The nanobody covered a mixed surface on a cupin domain-containing protein from Nonomuraea. Strands supplied a patch of valine and leucine side chains and a nearby tryptophan, while acidic residues lay in both the strands and the adjoining loops.

Target sequence: MNEFCGPLRLGYDAAVVSSSGLAVTEVRELPAPFKCALFTVPQGATTELDQHDVAEMWFIHHGSGTLLSDGEELAVRAGDAIHFPGRVPHQLRNTGGEPLEVFSVWWQE

Starting nanobody sequence: QVQLVESGGGLVQAGGSLRLSCAASGSILSDYTSGWYRQAPGKQRELVAAILTTGSILYADSVKGRFTLSRDNAKNTVYLQMNSLKPEDTAVYYCNVKLGGNYWGQGTQVTVSS

A model of the two together, with the target as the first chain:
Amino acid sequence: MNEFCGPLRLGYDAAVVSSSGLAVTEVRELPAPFKCALFTVPQGATTELDQHDVAEMWFIHHGSGTLLSDGEELAVRAGDAIHFPGRVPHQLRNTGGEPLEVFSVWWQE
Amino acid sequence: QVQLVESGGGLVQAGGSLRLSCAASGSILSDYTSGWYRQAPGKQRELVAAILTTGSILYADSVKGRFTLSRDNAKNTVYLQMNSLKPEDTAVYYCNVKLGGNYWGQGTQVTVSS
Repeated sequence: MNEFCGPLRLGYDAAVVSSSGLAVTEVRELPAPFKCALFTVPQGATTELDQHDVAEMWFIHHGSGTLLSDGEELAVRAGDAIHFPGRVPHQLRNTGGEPLEVFSVWWQE
Repeated sequence: QVQLVESGGGLVQAGGSLRLSCAASGSILSDYTSGWYRQAPGKQRELVAAILTTGSILYADSVKGRFTLSRDNAKNTVYLQMNSLKPEDTAVYYCNVKLGGNYWGQGTQVTVSS
């Protein structure tokens, strides 16, 4: 993947839905040095505690919630961008009245 | 095309352990979400464990603490270590890769006797 061959409308892989209702849909075959996904946290749900080597950014697309990360709580809402260095634990609680939709981008540091 | 070959199923007494393997060809597993689902007779296929491309692992609540998903990228193989098995774990276990749609192995039977 060394040259951009014009704009492509990319598809998504089939979703993974966890028991908490977290739904993760990764962008298929992204020709980039990063990966990305849409994830959705249903009203009233909290994601599993997550931690991984890759660095990650969240762009809050819709809804609002509370981010728990490394012992801190941060209110988040549509329009926010949040960055996690690798290995920083994080968990998202949907404290709003709507599905909380997040675009996520991650890469190896 | 993607081929997934499961192995490691069988009959085991409650409390015992089994290790399932899924060797993949035709794709690199680390580029995609992969894992294991299971289906008991008369029930819908359900998630057991999945590893996302972030490296995050999601487990069904019913297996947390007992099952461990892992992946060996050099062997292009995903494993499910199943400990403290219960009769309720009896099912056909399917390897899964998310590549546009769902890709499934042939399934391997796990039977846990009481």

All structures and binding effects described here were predicted by computation, and none was measured. Residues were numbered sequentially along each chain, not by an antibody scheme, and belong to the binder unless marked as the target's. Each candidate was compared with the parent sequence, the best design up to that point.

Initially, Thr33 in CDR1 and Leu52 in CDR2 lay against target Val16, while Thr33 and Thr53 hydrogen-bonded to target Glu26. CDR3 ran beside target residues 13 to 16.

## Candidate 1

T54L+G100K scored far below the starting design. Thr54 in CDR2 had rested against target His52 and Trp106, and the Gly100 backbone in CDR3 had hydrogen-bonded to target Asp13 and Ala14. No reliable complex was obtained, so the effects of the two larger side chains could not be separated.

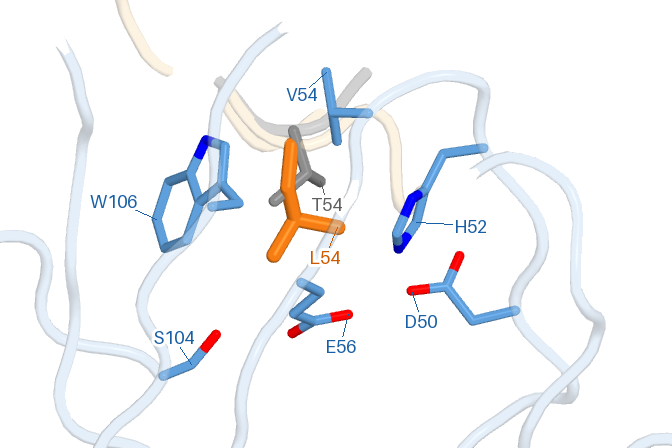
T54L is shown near target His52, Val54 and Trp106, with the old side chain gray, the new one orange and target residues blue. These views use one predicted model apiece and draw its polar contacts as dashes; the text follows the consensus of the predictions, so the two can differ.

## Candidate 2

D31S+Y32E+T33I, all in CDR1, scored level with the parent sequence, which was retained. Ser31 lacked the backbone hydrogen bond to target Lys35, and Glu32 brought a like charge near target Asp13. Ile33 lay against target Val16 and Glu26 without threonine's hydrogen bond. Added packing by Thr54 and Lys98 may have offset these costs.

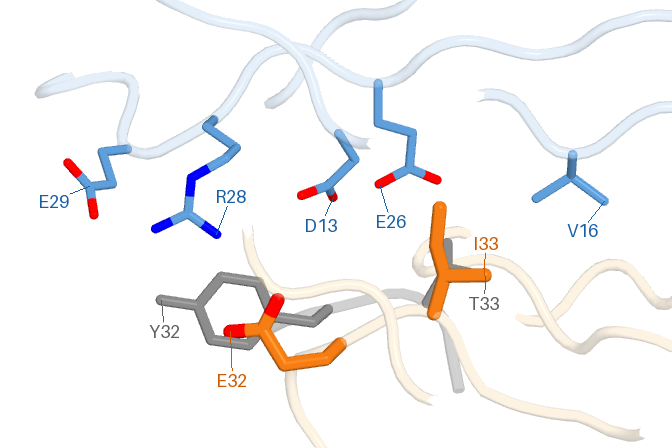
T33I and Y32E are shown with target Asp13, Val16 and Glu26.

## Candidate 3

A50N+S56Q in CDR2 was computed to be strongly unfavorable. Ala50 had only grazed target Val16, whereas Ser56 had hydrogen-bonded to target Asp50. The variant could not be placed reliably, perhaps because one or both sites lacked room for an amide.

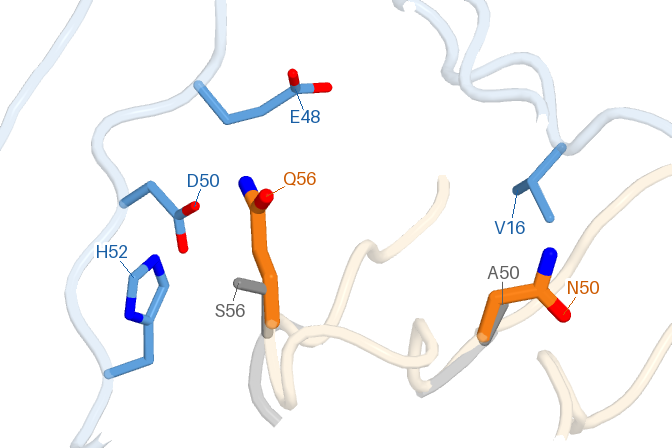
S56Q and A50N are overlaid on the parent's pose near target Val16 and Asp50.

## Candidate 4

T53R+L58F was predicted to bind much worse. Thr53 had hydrogen-bonded to target Glu26 through both backbone and side chain, and Leu58, also in CDR2, had leaned on target Glu48. Arginine complements glutamate in charge but is far longer than threonine. With no dependable pose, the cause remained open.

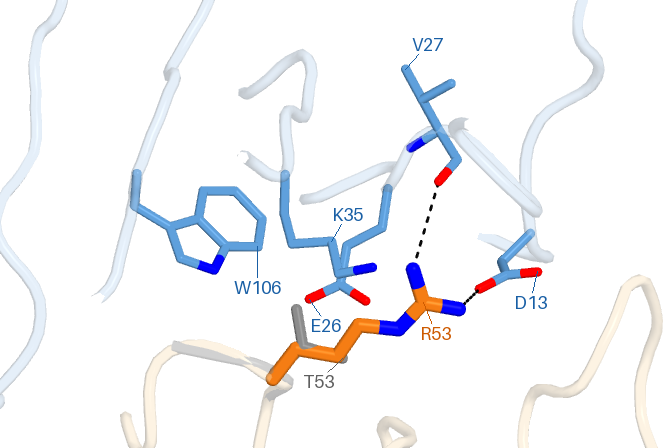
T53R is shown beside target Glu26, Lys35 and Trp106.

## Candidate 5

T33V+Y59Q was superior by the score and became the parent sequence. Val33, similar to threonine in shape, stayed against target Val16 and traded the hydrogen bond to target Glu26 for packing. In CDR2, Tyr59 had brushed target Ser19, and Gln59 found no steady partner.

Thr54 gained contact with target Val54, and Leu58 replaced Leu52 against target Val16, while framework Asp61 lost its hydrogen bond to target Ser19. These mixed shifts did not clearly explain the gain.

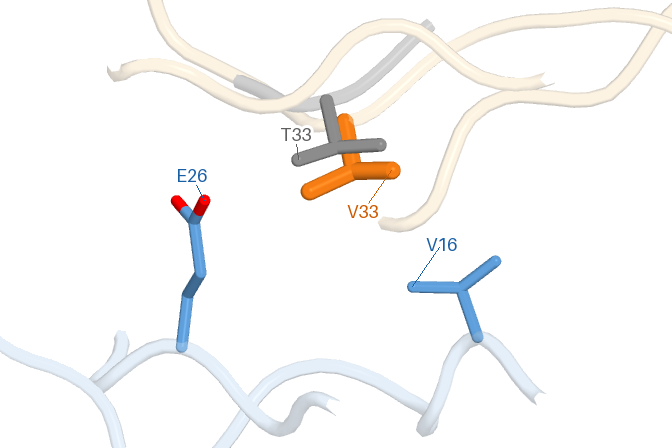
T33V is shown with target Val16 and Glu26.

## Candidate 6

T53H+G100Y scored far below the new parent. Rings replaced two small residues that had hydrogen-bonded to target Glu26 and to target Asp13 and Ala14, respectively. Crowding was plausible, although no trustworthy pose emerged to show it.

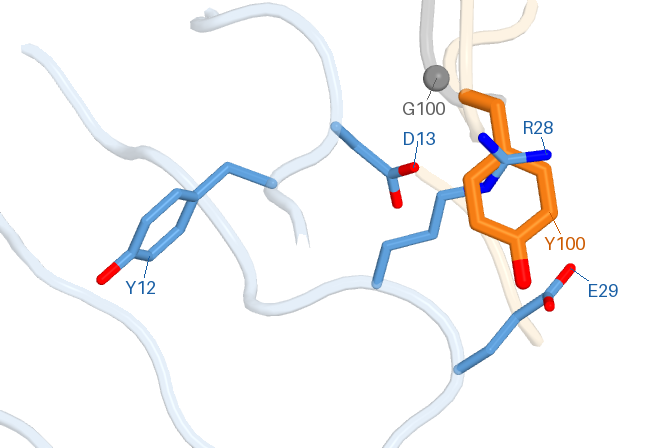
G100Y is overlaid on the parent's pose near target Asp13 and Arg28.

## Candidate 7

G100R+G101Y in CDR3 was markedly inferior by the score. Arg100 lost both of glycine's backbone hydrogen bonds and pressed against the like-charged target Arg28. Tyr101, like the glycine before it, scarcely reached target Ala14. Leu99 picked up a backbone bond to that alanine, apparently too little to compensate.

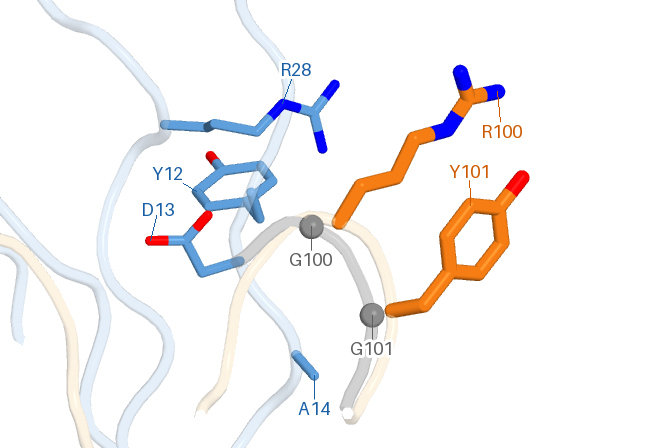
G100R and G101Y are shown with target Asp13, Ala14 and Arg28.

## Candidate 8

For T54D+L99Q, predicted binding was much worse. Thr54 had contacted target His52, Val54 and Trp106, while Leu99 in CDR3 had only skimmed target Asp13 and Arg28. Aspartate could have been repelled by nearby target Asp50 and Glu56, but the pose was too uncertain to confirm this.

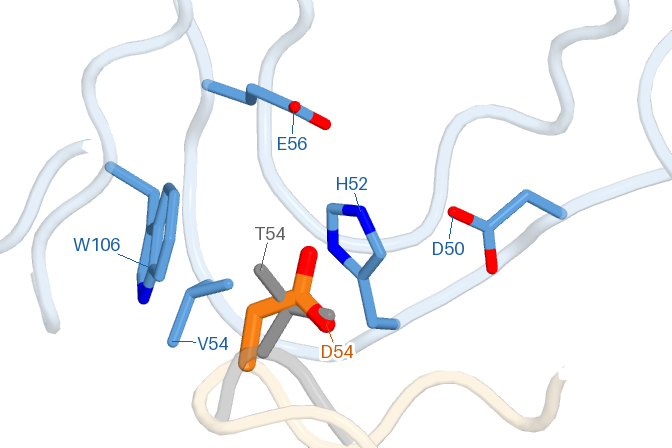
T54D is overlaid on the parent's pose among target Asp50, His52, Glu56 and Trp106.

## Candidate 9

V33T+T54K+L99K was predicted to bind better and was carried forward. Lys54 gave up target Val54, kept target His52 and Trp106, and formed a salt bridge with target Glu56. Lysine suited this site chemically, since its hydrocarbon stem can lie along rings while its amine reaches an acid.

The restored Thr33 packed only against target Val16, Lys99 remained peripheral near target Asp13 and Glu29, and Thr53 lost its backbone bond to target Glu26. The salt bridge was the likeliest source of the gain, though it was not tested alone.

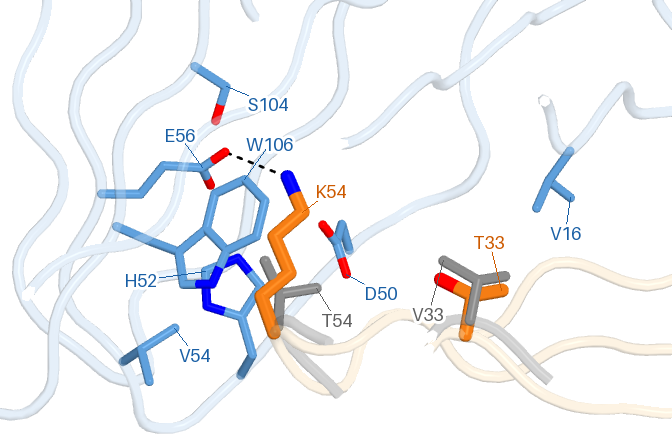
T54K and V33T are shown with target Val16, His52, Glu56 and Trp106.

## Candidate 10

S56G+L58P scored well below this parent, by a large margin. Gly56 had no hydroxyl for target Asp50, and Pro58 largely withdrew from target Val16. Both changes may also have disturbed the CDR2 backbone. Lys54 gained a salt bridge with target Asp50, but Lys64 lost one with target Glu48.

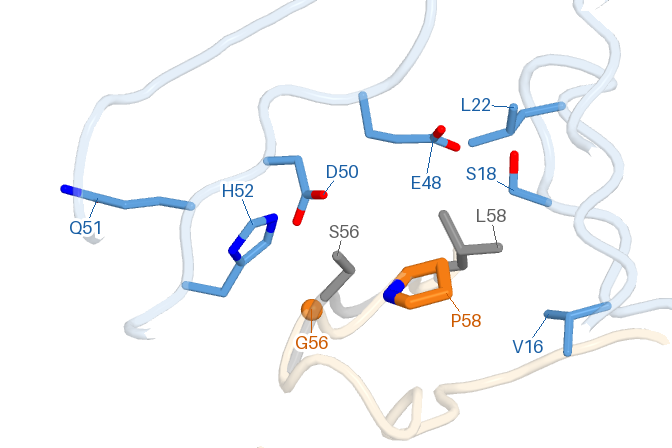
L58P and S56G are shown with target Val16, Ser18 and Asp50.

## Candidate 11

The CDR3 pair K98R+G100K was computed to be highly unfavorable. Lys98 had lain along target Ala14, Ala15 and Val16 and hydrogen-bonded to the backbone of target Ala15; Arg98 lost both interactions with that residue. Lys100 exchanged glycine's backbone bonds for contact with target Arg28 and a salt bridge with target Glu29. Despite additional hydrogen bonds from CDR1 and CDR2, the original close fit of CDR3 seemed to matter more.

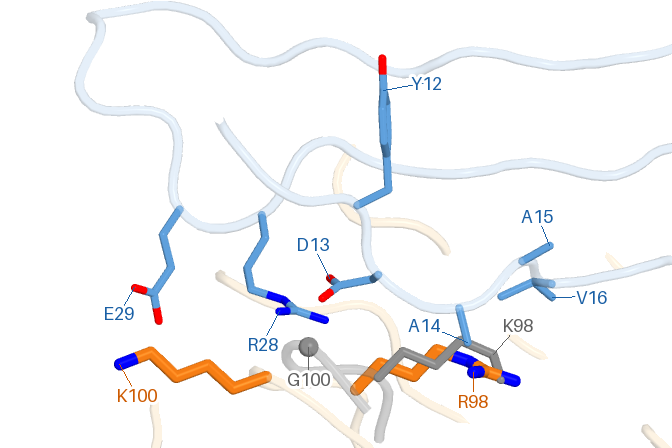
K98R and G100K are shown along target Asp13 to Val16, near target Arg28 and Glu29.

## Candidate 12

K54A+Q59Y was inferior by the score. Ala54 touched only target Trp106, losing target His52 and the salt bridge with target Glu56. Tyr59 lacked the backbone hydrogen bond that Gln59 had by then formed with target Glu48. Thr53 regained its backbone bond, but the result was consistent with a useful role for Lys54.

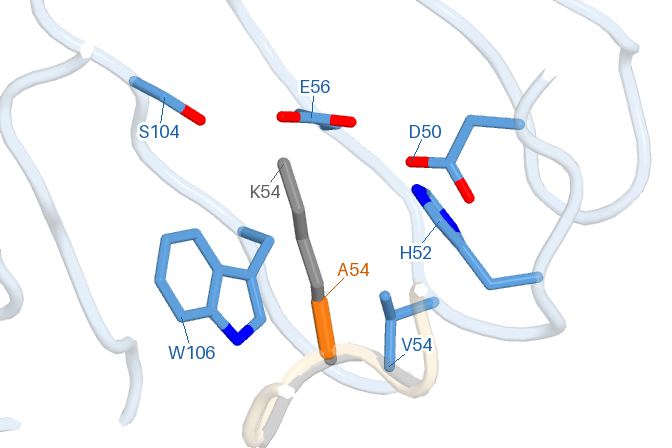
K54A is shown with target His52, Glu56 and Trp106.

## Candidate 13

With K54Y+L58S, the score fell far below the parent's, and no credible pose remained. Tyrosine could not supply the charge that had paired with target Glu56, and serine offered little nonpolar surface to target Val16. Either loss might have been responsible.

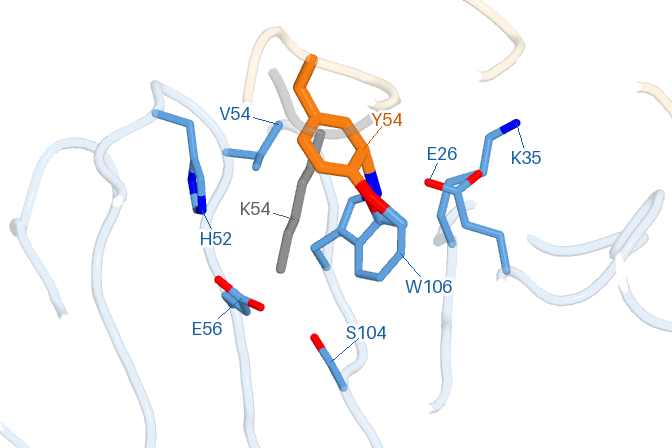
K54Y is shown near target His52, Glu56 and Trp106.

## Candidate 14

T53R+K54L+G100K was predicted to bind far worse. It altered the residues engaging target Glu26, target Glu56, and target Asp13 and Ala14 all at once. The resulting model was too uncertain to apportion the effect.

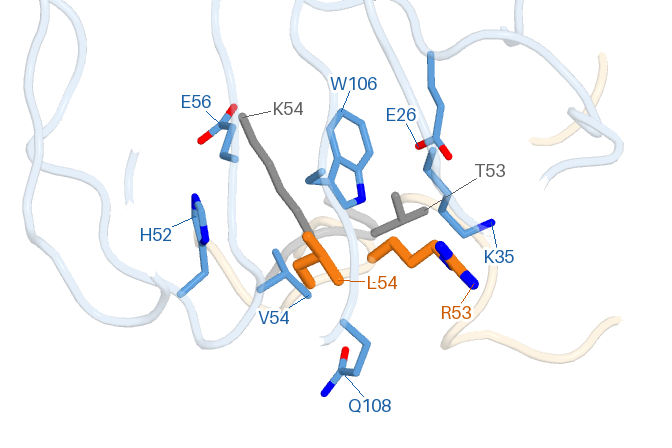
K54L and T53R are overlaid on the parent's pose near target Glu26, Glu56 and Trp106.

## Candidate 15

I57V+G100N scored below the parent sequence. In CDR2, Val57 remained as marginal to target Glu48 as isoleucine had been. Asn100 rested on target Arg28 and lost the backbone bonds to target Asp13 and Ala14. Even a modest, neutral side chain thus appeared incompatible with the arrangement glycine allowed.

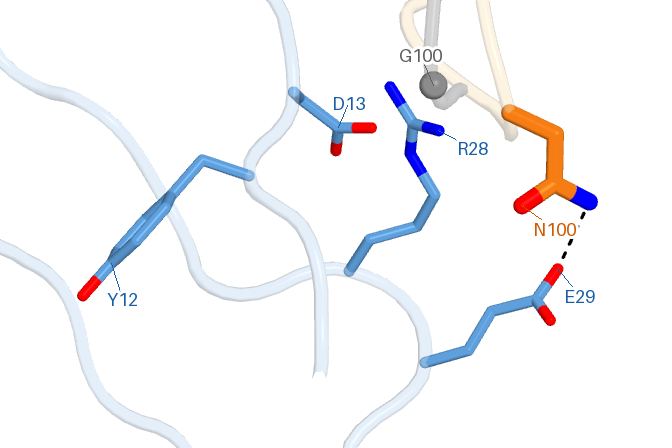
G100N is shown with target Asp13, Arg28 and Glu29.

## Candidate 16

T33R+L58G proved strongly unfavorable in the computation. Both original residues had packed against target Val16, and the changes put a long, charged side chain at one position and none at the other. That plausibly disrupted the nonpolar contact, although no reliable structure was available.

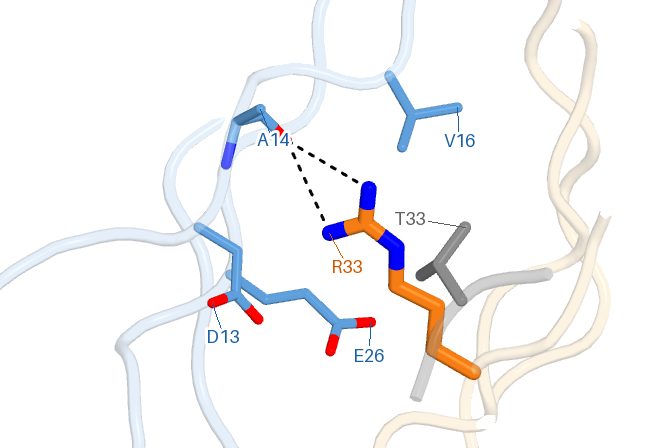
T33R is shown near target Val16 and Glu26.

## Candidate 17

The CDR2 combination L52V+T53I+Q59R was predicted to bind worse. Val52 kept contact with target Val24. Ile53 packed against target Glu26 and bonded to it through the backbone, but lacked threonine's hydroxyl. Arg59 replaced a backbone bond to target Glu48 with a salt bridge, while Lys64 lost its bridge to the same acid. The missing hydroxyl may have mattered, but several contacts were gained elsewhere and the cause was unclear.

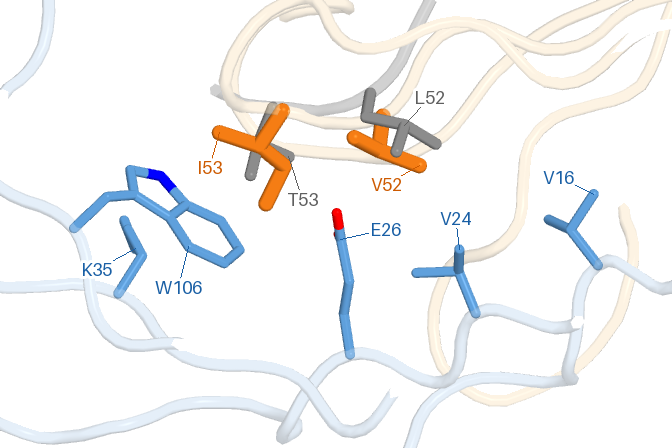
T53I and L52V are shown with target Val16, Val24 and Glu26.

## Candidate 18

L58F+G101R scored above the parent sequence and replaced it. Where Leu58 had packed only against target Val16, Phe58 spread across target Val16, Val17, Ser18, Leu22 and Val24, a largely nonpolar patch suited to a broad ring. Arg101 stayed at the margin of target Ala14. Asp61 recovered its hydrogen bond to target Ser19, and Lys64 lost its salt bridge.

The ring was the probable contributor. Its presence here also suggested that Arg53 had been the difficulty in candidate 4.

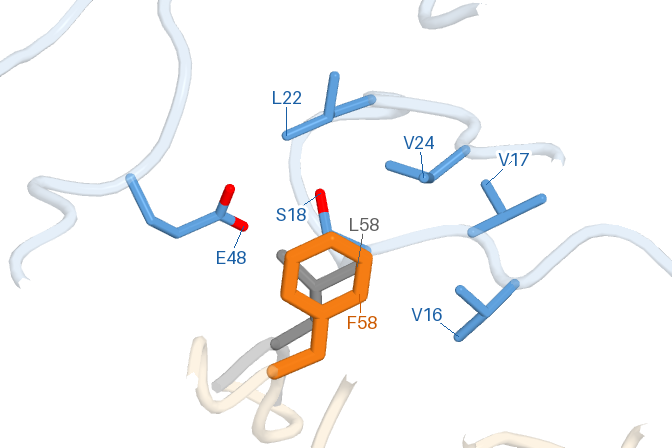
L58F is shown with target Val16, Val17, Ser18, Leu22 and Val24.

## Candidate 19

F58L+K98R was greatly inferior by the score. Leu58 reached only target Val16 and Ser18, and Thr33 lost contact with target Val16. Arg98 preserved lysine's packing and hydrogen-bonded to the backbones of target Ala14 and Ala15. Reduced coverage of the nonpolar patch offered an explanation, although a cost from arginine could not be excluded.

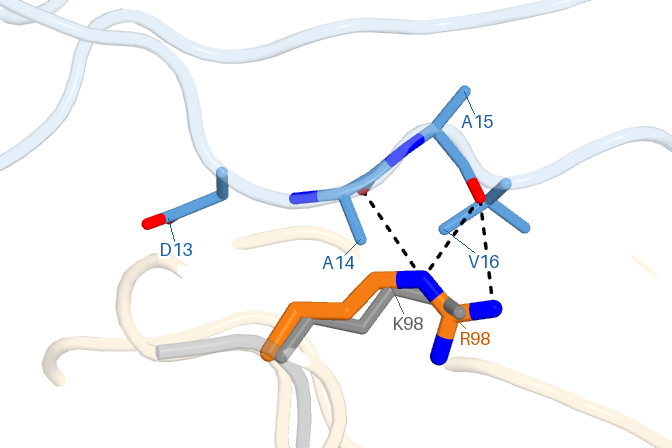
K98R is shown beside target Ala14, Ala15 and Val16.

## The final design and the target's preferences

Candidate 18 was the best overall, with a confidently modelled interface and a score far above the start. It carried T54K+L58F+Y59Q+L99K+G101R.

Final sequence: QVQLVESGGGLVQAGGSLRLSCAASGSILSDYTSGWYRQAPGKQRELVAAILTKGSIFQADSVKGRFTLSRDNAKNTVYLQMNSLKPEDTAVYYCNVKKGRNYWGQGTQVTVSS

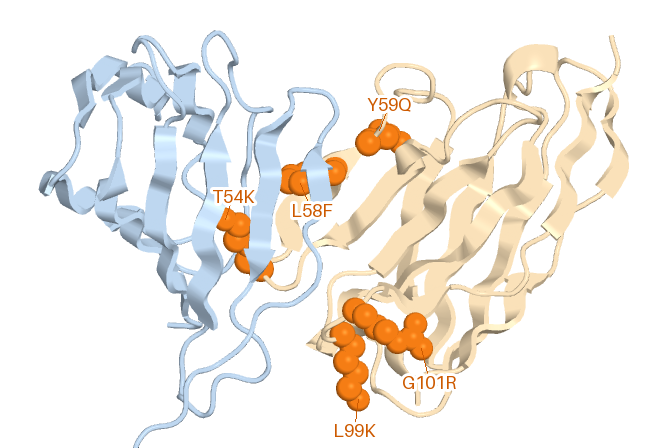
The final complex is shown with the target pale blue, the binder pale orange and the side chains that differ from the start as orange spheres.

The predictions favored nonpolar coverage around target Val16 and Val24, supplied by Phe58, Leu52 and a compact, branched residue such as threonine or valine at position 33. Beside this patch, they favored Lys54, long enough to pass target His52 and Trp106 and pair with target Glu56. The small hydroxyl residues Thr53 and Ser56 served target Glu26 and Asp50, and Asp61 bonded to target Ser19. In CDR3, Lys98 and Gly100 held the target loop at Asp13 to Ala15, whereas positions 99 and 101 accepted basic residues while making little contact.

The predictions argued against any tested replacement of Gly100, bulky residues at 53, arginine at 33 or 98, smaller residues at 58, and acidic or uncharged replacements for Lys54. Because changes were always made in combination, these preferences remained inferences. Overall, a new salt bridge appeared useful only when the existing packing and close hydrogen bonds were largely preserved.